# Designing a minibinder against a siphovirus Gp157 family protein

The target is a siphovirus Gp157 family protein from Acetobacteraceae.

Target sequence: MDILATINKVYAEQLKDDLTRFTSHLLAARVPGANVDAEAIELIEAMEAVEKSMKAARGMLKNAVEADMQENGILGFESENYEASLSRKPRQPIITDDAKLRADHPELFEPQPDKLNRSALTKALKSGAQINGATLSNGGGMSLVIRGKKGIAA

Starting binder sequence: SSFALLFIAGSAAGGDYTEEEKKQLKSLAKEFARLMNELERLMDIVEDSDDPETRKEAAQRKFEVMMQLGDVFNQMQLIDEPAEAREKAKQ

A model of the two together, with the target as the first chain:
């Protein structure tokens, strides 16, 4: 496997376009006379796209380096600031029968504090139920919703 | 991380940079990598912290880091785009 070619492919396919789009709207917002509110919406979405692309690109590169190390029998190497190694994953428990585990070893289970089911409460109140200790507000505040325009975006 | 160093290595202008451009891109690549690591750390705090004030502070810092990241990337592009133009003009 050519790691440099993989790195270039991950950058070009996964990250470059989102960074370029983010940077373009950042610069556009700074132009005198710009519609800053419209650019702010574009920036919000572009920032989210960059975040997702970074996580995806990092994962793809990590997997490629791992596969290359395994293919070439490389157990470790160093970079300027880091050491990389292949290591055996720690042994993890596998739950084969949850009911039997719970029945035979209740001491391994921790009770959880009660949580108010807010969805069920809201549903009941909206249906007209009278519930002591709760009521519906006069109305929630407004919230910003951003949706992609219908079109050929994918 | 290695993304910023590989941005330089993967550039279409490759080995055509001046020595000053190479020095600048290397410095920018280190800052880019630092900002990406910081951004990832802050994203984890925003998603996972139990403290609303900690999440709010992390989200504000995340926005600042994203703005810095955009500026660094733009500076890298400002070096790379003219280098490509010089190479094409020689043809």
């Amino acid at each position: 496997m050519d790691i440099l070619a993989t790195i270039n492919k991950v950058y070009a396919e996964q990250l470059k376009d989102d960074l370029t789009r983010f940077t373009s709207h950042l610069l556009a917002a700074r132009v005198p006379g710009a519609n800053v509110d419209a650019e702010a919406i574009e920036l919000i979405e572009a920032m989210e796209a960059v975040e997702k692309s970074m996580k995806a690109a990092r994962g793809m590169l990590k997997n490629a380096v791992e596969a290359d190390m395994q293919e070439n029998g490389i157990l470790g190497f160093e970079s300027e600031n880091y050491e990389a190694s292949l290591s055996r994953k720690p042994r993890q428990p596998i739950i084969t029968d949850d009911a039997k585990l719970r029945a035979d070893h209740p001491e391994l289970f921790e009770p959880q504090p009660d949580k108010l089911n807010r969805s069920a409460l809201t549903k009941a109140l909206k249906s007209g139920a009278q519930i002591n200790g709760a009521t519906l507000s006069n109305g929630g505040g407004m919230s910003l919703v951003i949706r992609g325009k219908k079109g050929i975006a994918a | 991380s290695s993304f910023a160093l590989l941005f330089i290595a993967g550039s279409a202008a490759g080995g055509d940079y001046t020595e000053e451009e190479k020095k600048q891109l290397k410095s920018l690549a280190k800052e880019f990598a630092r900002l990406m690591n910081e951004l990832e750390r802050l994203m984890d705090i925003v998603e996972d912290s139990d403290d609303p004030e900690t999440r709010k502070e992390a989200a504000q810092r995340k926005f600042e880091v994203m703005m810095q990241l955009g500026d660094v990337f733009n500076q890298m592009q400002l070096i790379d785009e003219p280098a490509e133009a010089r190479e094409k003009a020689k043809q």

Every structure and outcome here is a computer prediction, and nothing has been measured in a lab.

## The patch around the target's L19 and F22

F73, in binder helix 3, rests against the target's L19 and T20. What does F73A do to the predicted interaction?

Result: It loosens it greatly, leaving no reliable binding arrangement, so the starting design remains the current lead. Alanine probably leaves bare a surface that the ring covered.

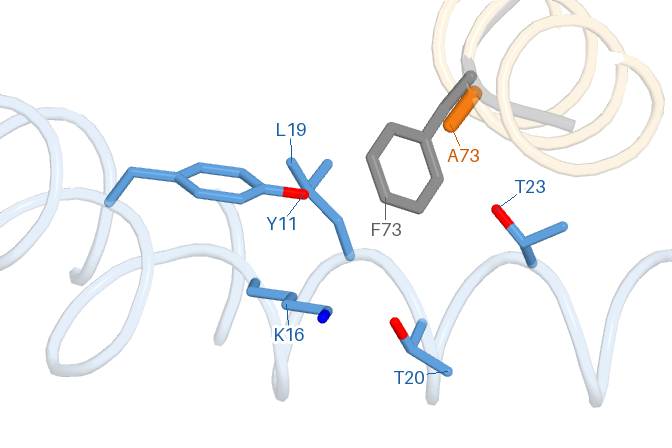
F73A near the target's Y11, L19 and T20, overlaid on the earlier pose, with the old side chain gray, the new one orange and target residues blue. Throughout, dashed lines are the polar contacts of just the one model drawn; some don't hold up in repeat predictions, and the text doesn't count them.

G70, also in binder helix 3, only grazes the target's F22, T23 and L26. Would G70Y compromise the binder's hold?

Result: Yes, severely in the prediction, which finds no convincing complex. Glycine lets helices approach closely, and there is probably no room for tyrosine.

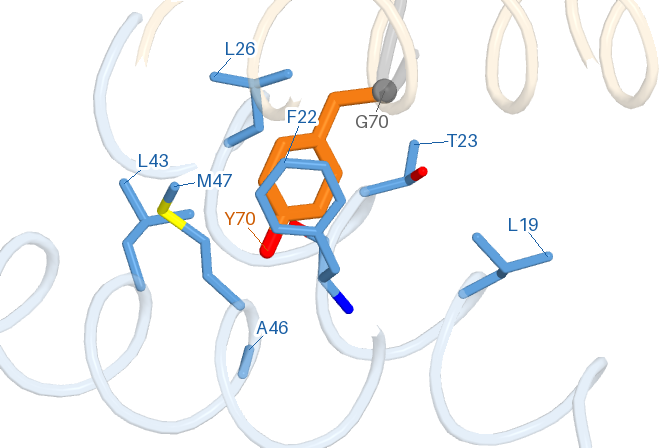
G70Y overlaid on the earlier pose, near the target's F22, T23 and L26.

F32, in binder helix 2, contacts the target's L19. Is the F32V variant better, worse or the same as the current lead?

Result: Predicted binding is far worse, with no dependable pose. Valine may be too short to reach the target's L19 or to support the binder's own core.

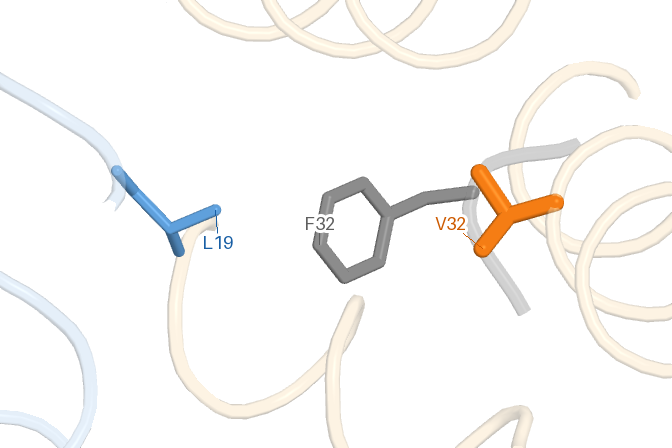
F32V beside the target's L19.

The binder's A9, in helix 1, brushes the target's L4 and N8, while its F63, in helix 3, meets target M47 and its F73 covers target L19 and T20. Is a variant with A9L, F63Y and F73L worth pursuing?

Result: No, it is predicted to bind far worse and cannot be placed reliably. Losing the ring at binder position 73 is a plausible cause, given F73A, but the other mutations may contribute.

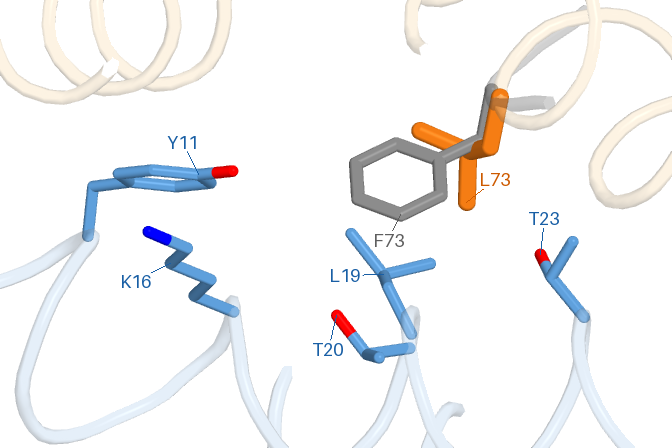
F73L overlaid on the earlier pose, near the target's Y11, L19 and T20.

M66, in binder helix 3, lies against the target's F22, M47 and V50. Is M66F a gain-of-affinity mutation?

Result: Yes, predicted affinity improves greatly, and this variant becomes the current lead. F66 keeps those partners and also reaches the target's E51. A broad, rigid ring probably fills this largely hydrophobic pocket better than flexible methionine.

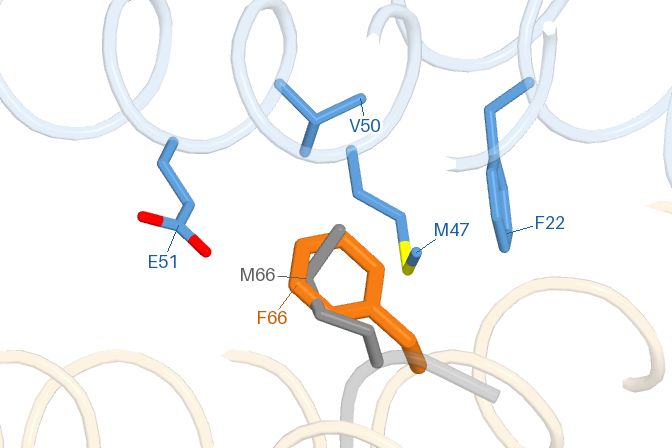
M66F among the target's F22, M47, V50 and E51.

The binder's F73 still covers the target's L19 and T20. Is the F73H variant worse at binding than the current lead?

Result: Yes, it is predicted to be worse. H73 keeps both contacts and hydrogen bonds to the target's Y11, while binder L69 comes against target L19. The new bond apparently does not repay the cost of putting a smaller, polar ring on leucine.

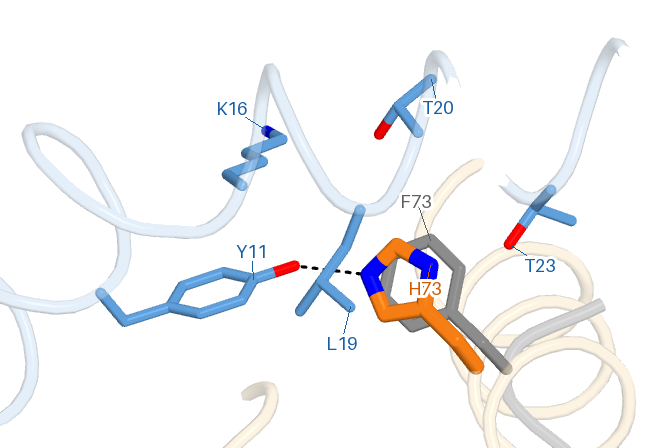
F73H near the target's Y11, L19 and T20.

Along binder helix 3, G70 skims the target's F22, T23 and L26, N74 contacts target T23, and Q77 grazes target T20. What do G70A, N74H and Q77L together do to the interaction?

Result: They loosen it in the prediction. A70 presses on the target's F22 and T23, H74 touches target T23 and L27, and L77 finds no lasting partner. Binder M67 loses target F22. Even a methyl group at position 70 may nudge the helix away, though no single mutation can be blamed.

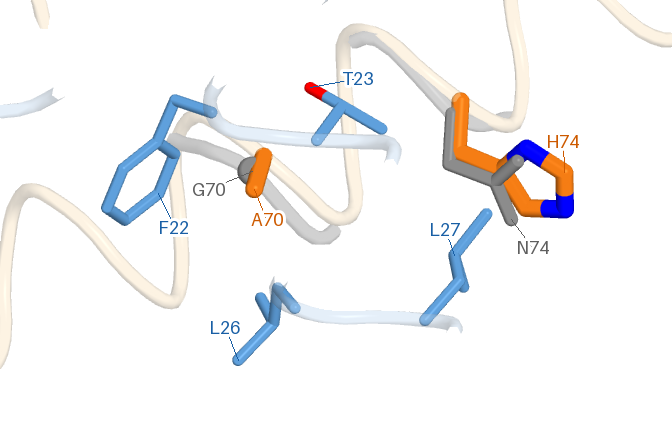
G70A and N74H beside the target's F22, T23, L26 and L27.

## Helix 2 and its neighbors

E40, in binder helix 2, lies against the target's R58 and forms a salt bridge with it. Would E40F compromise the hold?

Result: Unlikely; the predicted hold stays about the same, and the current lead is unchanged. F40 lies across the target's M54, K55 and R58, while binder M43 loses target M54. Contact with methionine and the long stems of lysine and arginine seems to offset the lost salt bridge.

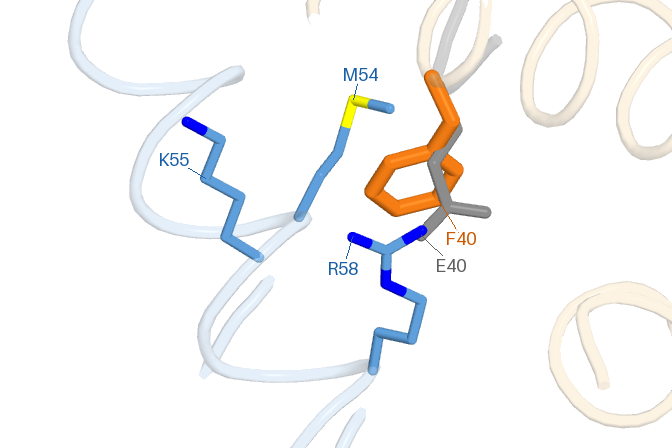
E40F beside the target's M54, K55 and R58.

The binder's E40 pairs with target R58, its F73 covers target L19 and T20, and its D80, in helix 3, has no consistent partner. How does a variant with E40F, F73H and D80Y compare with the current lead?

Result: Its predicted binding is far worse. F40 meets the target's M54 and R58, H73 bonds to target Y11 and touches L19 and T23, and Y80 only grazes target Y11. The binder's M43, K62 and N74 lose their packing with target M54, E51 and T23, respectively. F73H hurt on its own, but the larger drop suggests an added cost from D80Y or the combination.

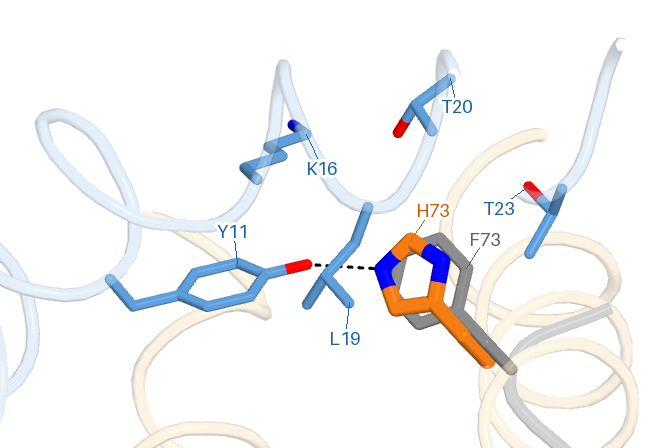
F73H near the target's Y11, L19 and T23.

The binder's F7, in helix 1, brushes target Y11, its F32 contacts target L19, and its K62, in helix 3, forms a salt bridge with target E51. Is a variant with F7Y, F32Y and K62G worth pursuing?

Result: No, it is expected to bind far worse, and no credible complex emerges. Glycine removes the salt bridge and can weaken a helix, while the tyrosines add hydroxyls that may be hard to bury. These effects cannot be separated here.

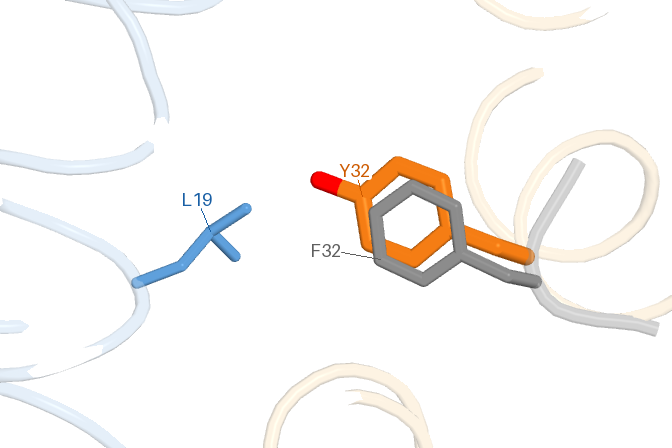
F32Y overlaid on the earlier pose, beside the target's L19.

## The binder's N-terminus

S1, at the binder's tip, lightly touches the target's loop residue Y82. Is S1N a gain-of-affinity mutation?

Result: No, predicted affinity is essentially unchanged, and the mutation is not kept. N1 touches the target's Y82 just as lightly, suggesting that this position contributes little.

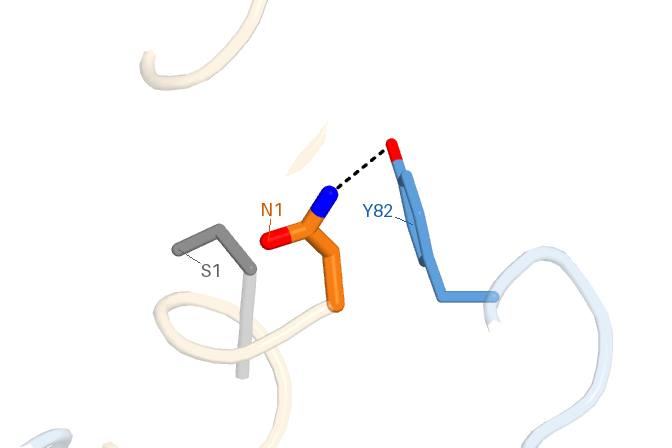
S1N beside the target's Y82.

## Across the helical face

The binder's E40 pairs with target R58, its M67, in helix 3, contacts target F22 and L26, and its N74 meets target T23. Is a variant with E40F, M67I and N74H worse than the current lead?

Result: No, it is predicted to bind better and becomes the current lead, with M66F retained. F40 covers the target's M54 and R58, I67 keeps target L26, and H74 spans target T23 and L27. Binder F3 also gains target R58. Broader packing may explain the gain, but E40F alone was neutral and the other mutations are not isolated, so the credit belongs to the set.

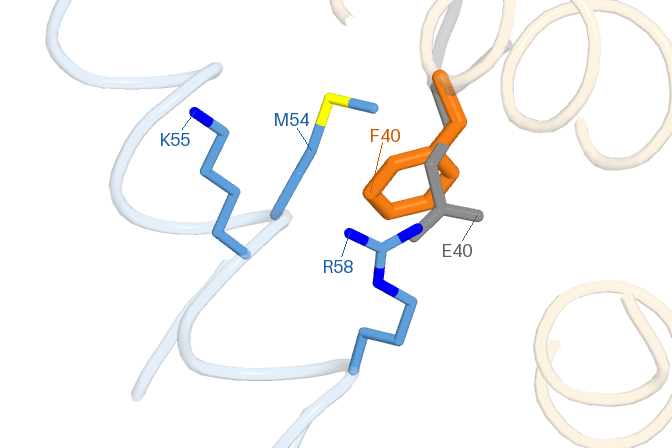
E40F beside the target's M54, K55 and R58.

The binder's F7 rests on target Y11, its F66 sits among target F22, M47, V50 and E51, and its I67 meets target L26. What do F7N, F66R and I67K do to the interaction?

Result: They loosen it greatly in the prediction, which settles on no trustworthy pose. All replace hydrophobic side chains with polar or charged ones, and burying charge at binder positions 66 and 67 is probably costly.

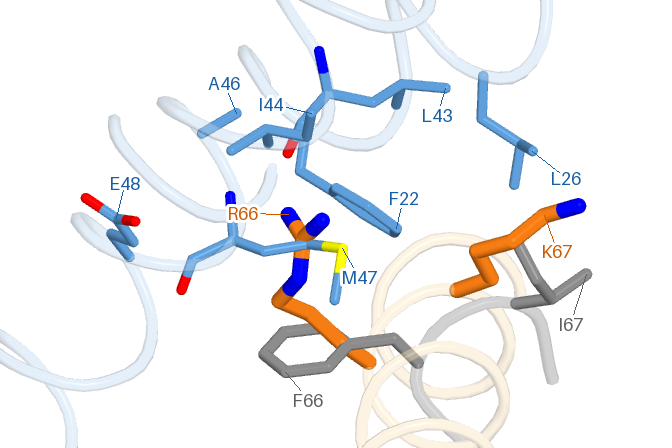
F66R and I67K overlaid on the earlier pose, near the target's F22, L26 and M47.

S2, in binder helix 1, contacts target Y82. The binder's F66 occupies the pocket by target F22, and its F73 now touches target Y11, L19, T20 and T23. Would S2A, F66W and F73W compromise the hold?

Result: Yes, the predicted hold is far weaker. A2 only grazes target L61, W66 keeps its partners, and W73 shifts to target Y11, K16 and L19. The binder's F3 and F32 gain target M54 and its F7 gains target L19, but its L39 and M43 lose target M54 and its K62 loses packing with target E51. This reshuffling suggests that one or both tryptophans are too bulky.

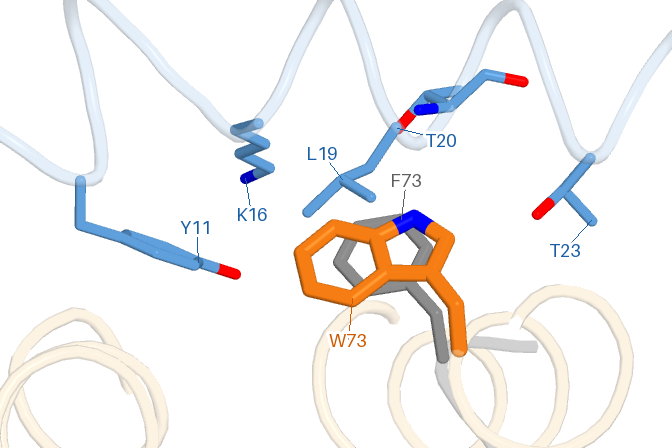
F73W near the target's Y11, K16 and L19.

L39, in binder helix 2, contacts target M54, while in helix 3, I67 meets target L26 and L69 brushes target L19. Is a variant with L39I, I67V and L69F better, worse or the same?

Result: Predicted binding is about the same, so the current lead stands. I39 and V67 keep their partners, and F69 reaches target L19 and M54. Binder F40 gains target K55 and the backbone of binder G70 hydrogen bonds to target T23, while binder M43 loses target M54. These hydrophobic swaps seem to redistribute packing without improving it.

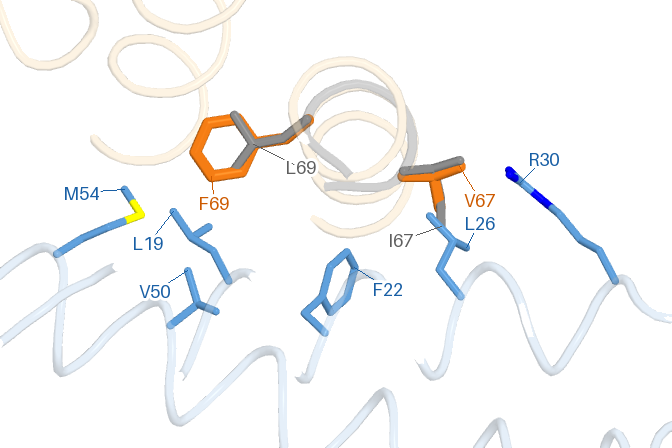
I67V and L69F near the target's L19, L26 and M54.

The binder's F7 rests on target Y11, its F40 covers target M54 and R58, and its F66 fills the pocket by target F22. Is a variant with F7A, F40E and F66M worth pursuing?

Result: No, it is predicted to bind worse. A7 has no lasting target contact, E40 restores the salt bridge to target R58 but gives up M54, and M66 no longer reaches target E51. Undoing M66F, a large gain on its own, is a likely contributor.

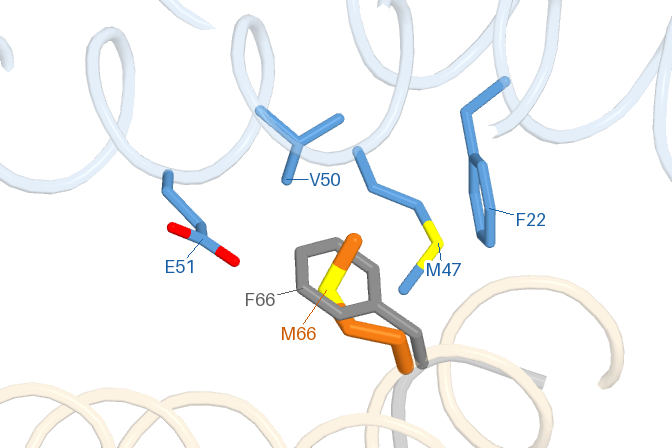
F66M among the target's F22, M47, V50 and E51.

The binder's F63 lies against the target's M47. Is F63Y alone a gain-of-affinity mutation?

Result: No, predicted affinity is about unchanged, and the mutation is not kept. Y63 preserves the contact, so the hydroxyl seems tolerated. This points to A9L or F73L as the likelier trouble in the earlier variant containing F63Y.

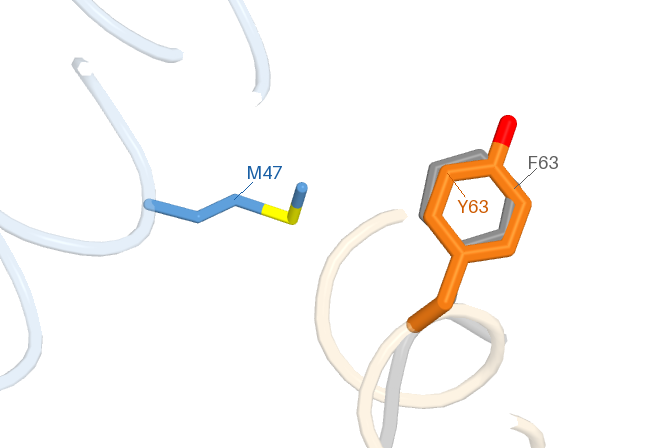
F63Y beside the target's M47.

The binder's F7 contacts target Y11, its E47, in helix 2, forms a salt bridge with target K55, and its F63 meets target M47. Is a variant with F7K, E47R and F63L worse than the current lead?

Result: Yes, predicted binding is worse. K7 only skims target Y11, R47 puts positive charge near target K55, and L63 keeps target M47. The binder's K30, N37 and F40 gain a salt bridge to target E80, a hydrogen bond to target Y82 and contact with target K55, respectively. Its M43 and K62 lose packing with target M54 and E51. Charge repulsion and the lost ring at position 7 are both plausible causes.

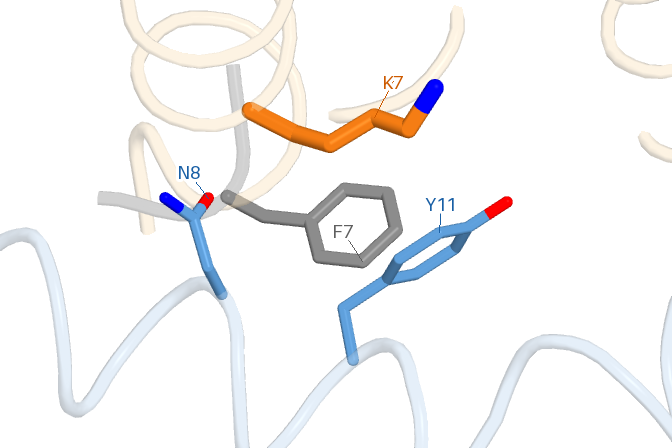
F7K near the target's N8 and Y11, with the earlier binder overlaid on the new pose.

## What this target wants from a binder

The best design carries E40F, M66F, M67I and N74H. It is predicted to bind far better than the starting design, with a confidently modelled interface.

Final binder sequence: SSFALLFIAGSAAGGDYTEEEKKQLKSLAKEFARLMNELFRLMDIVEDSDDPETRKEAAQRKFEVFIQLGDVFHQMQLIDEPAEAREKAKQ

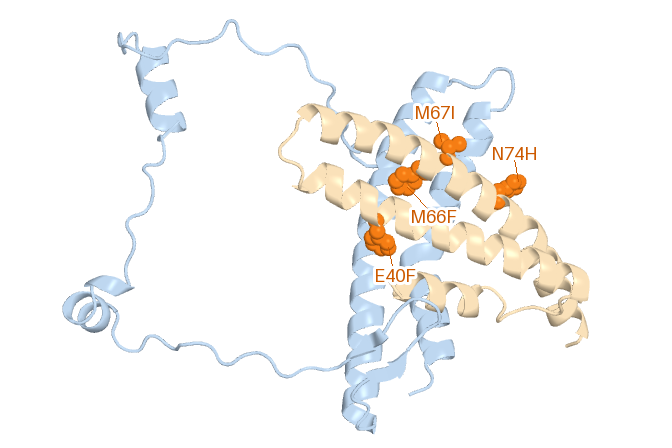
The final complex, with the target pale blue, the binder pale orange and side chains that differ from the start as orange spheres.

The predictions favor phenylalanine at binder position 66, against the target's F22, M47 and V50, and at positions 73 and 32, against the target's L19. They also favor keeping glycine at binder position 70, where space looks tight. The binder's F40, I67 and H74 help as a set, covering the target's M54, R58, L26, T23 and L27.

The best design also keeps binder F7 on target Y11, and salt bridges from binder E47, K62 and D71 to target K55, E51 and R30, though none is tested alone. Binder positions 1 and 63 tolerate conservative changes, as do 39, 67 and 69 together.

The predictions argue against shrinking binder F32, making F73 smaller or more polar, and putting bulk at position 70. Less certainly, because these mutations came in groups, they disfavor tryptophan at binder positions 66 and 73, charge at 66 and 67, and a positive side chain facing the target's K55.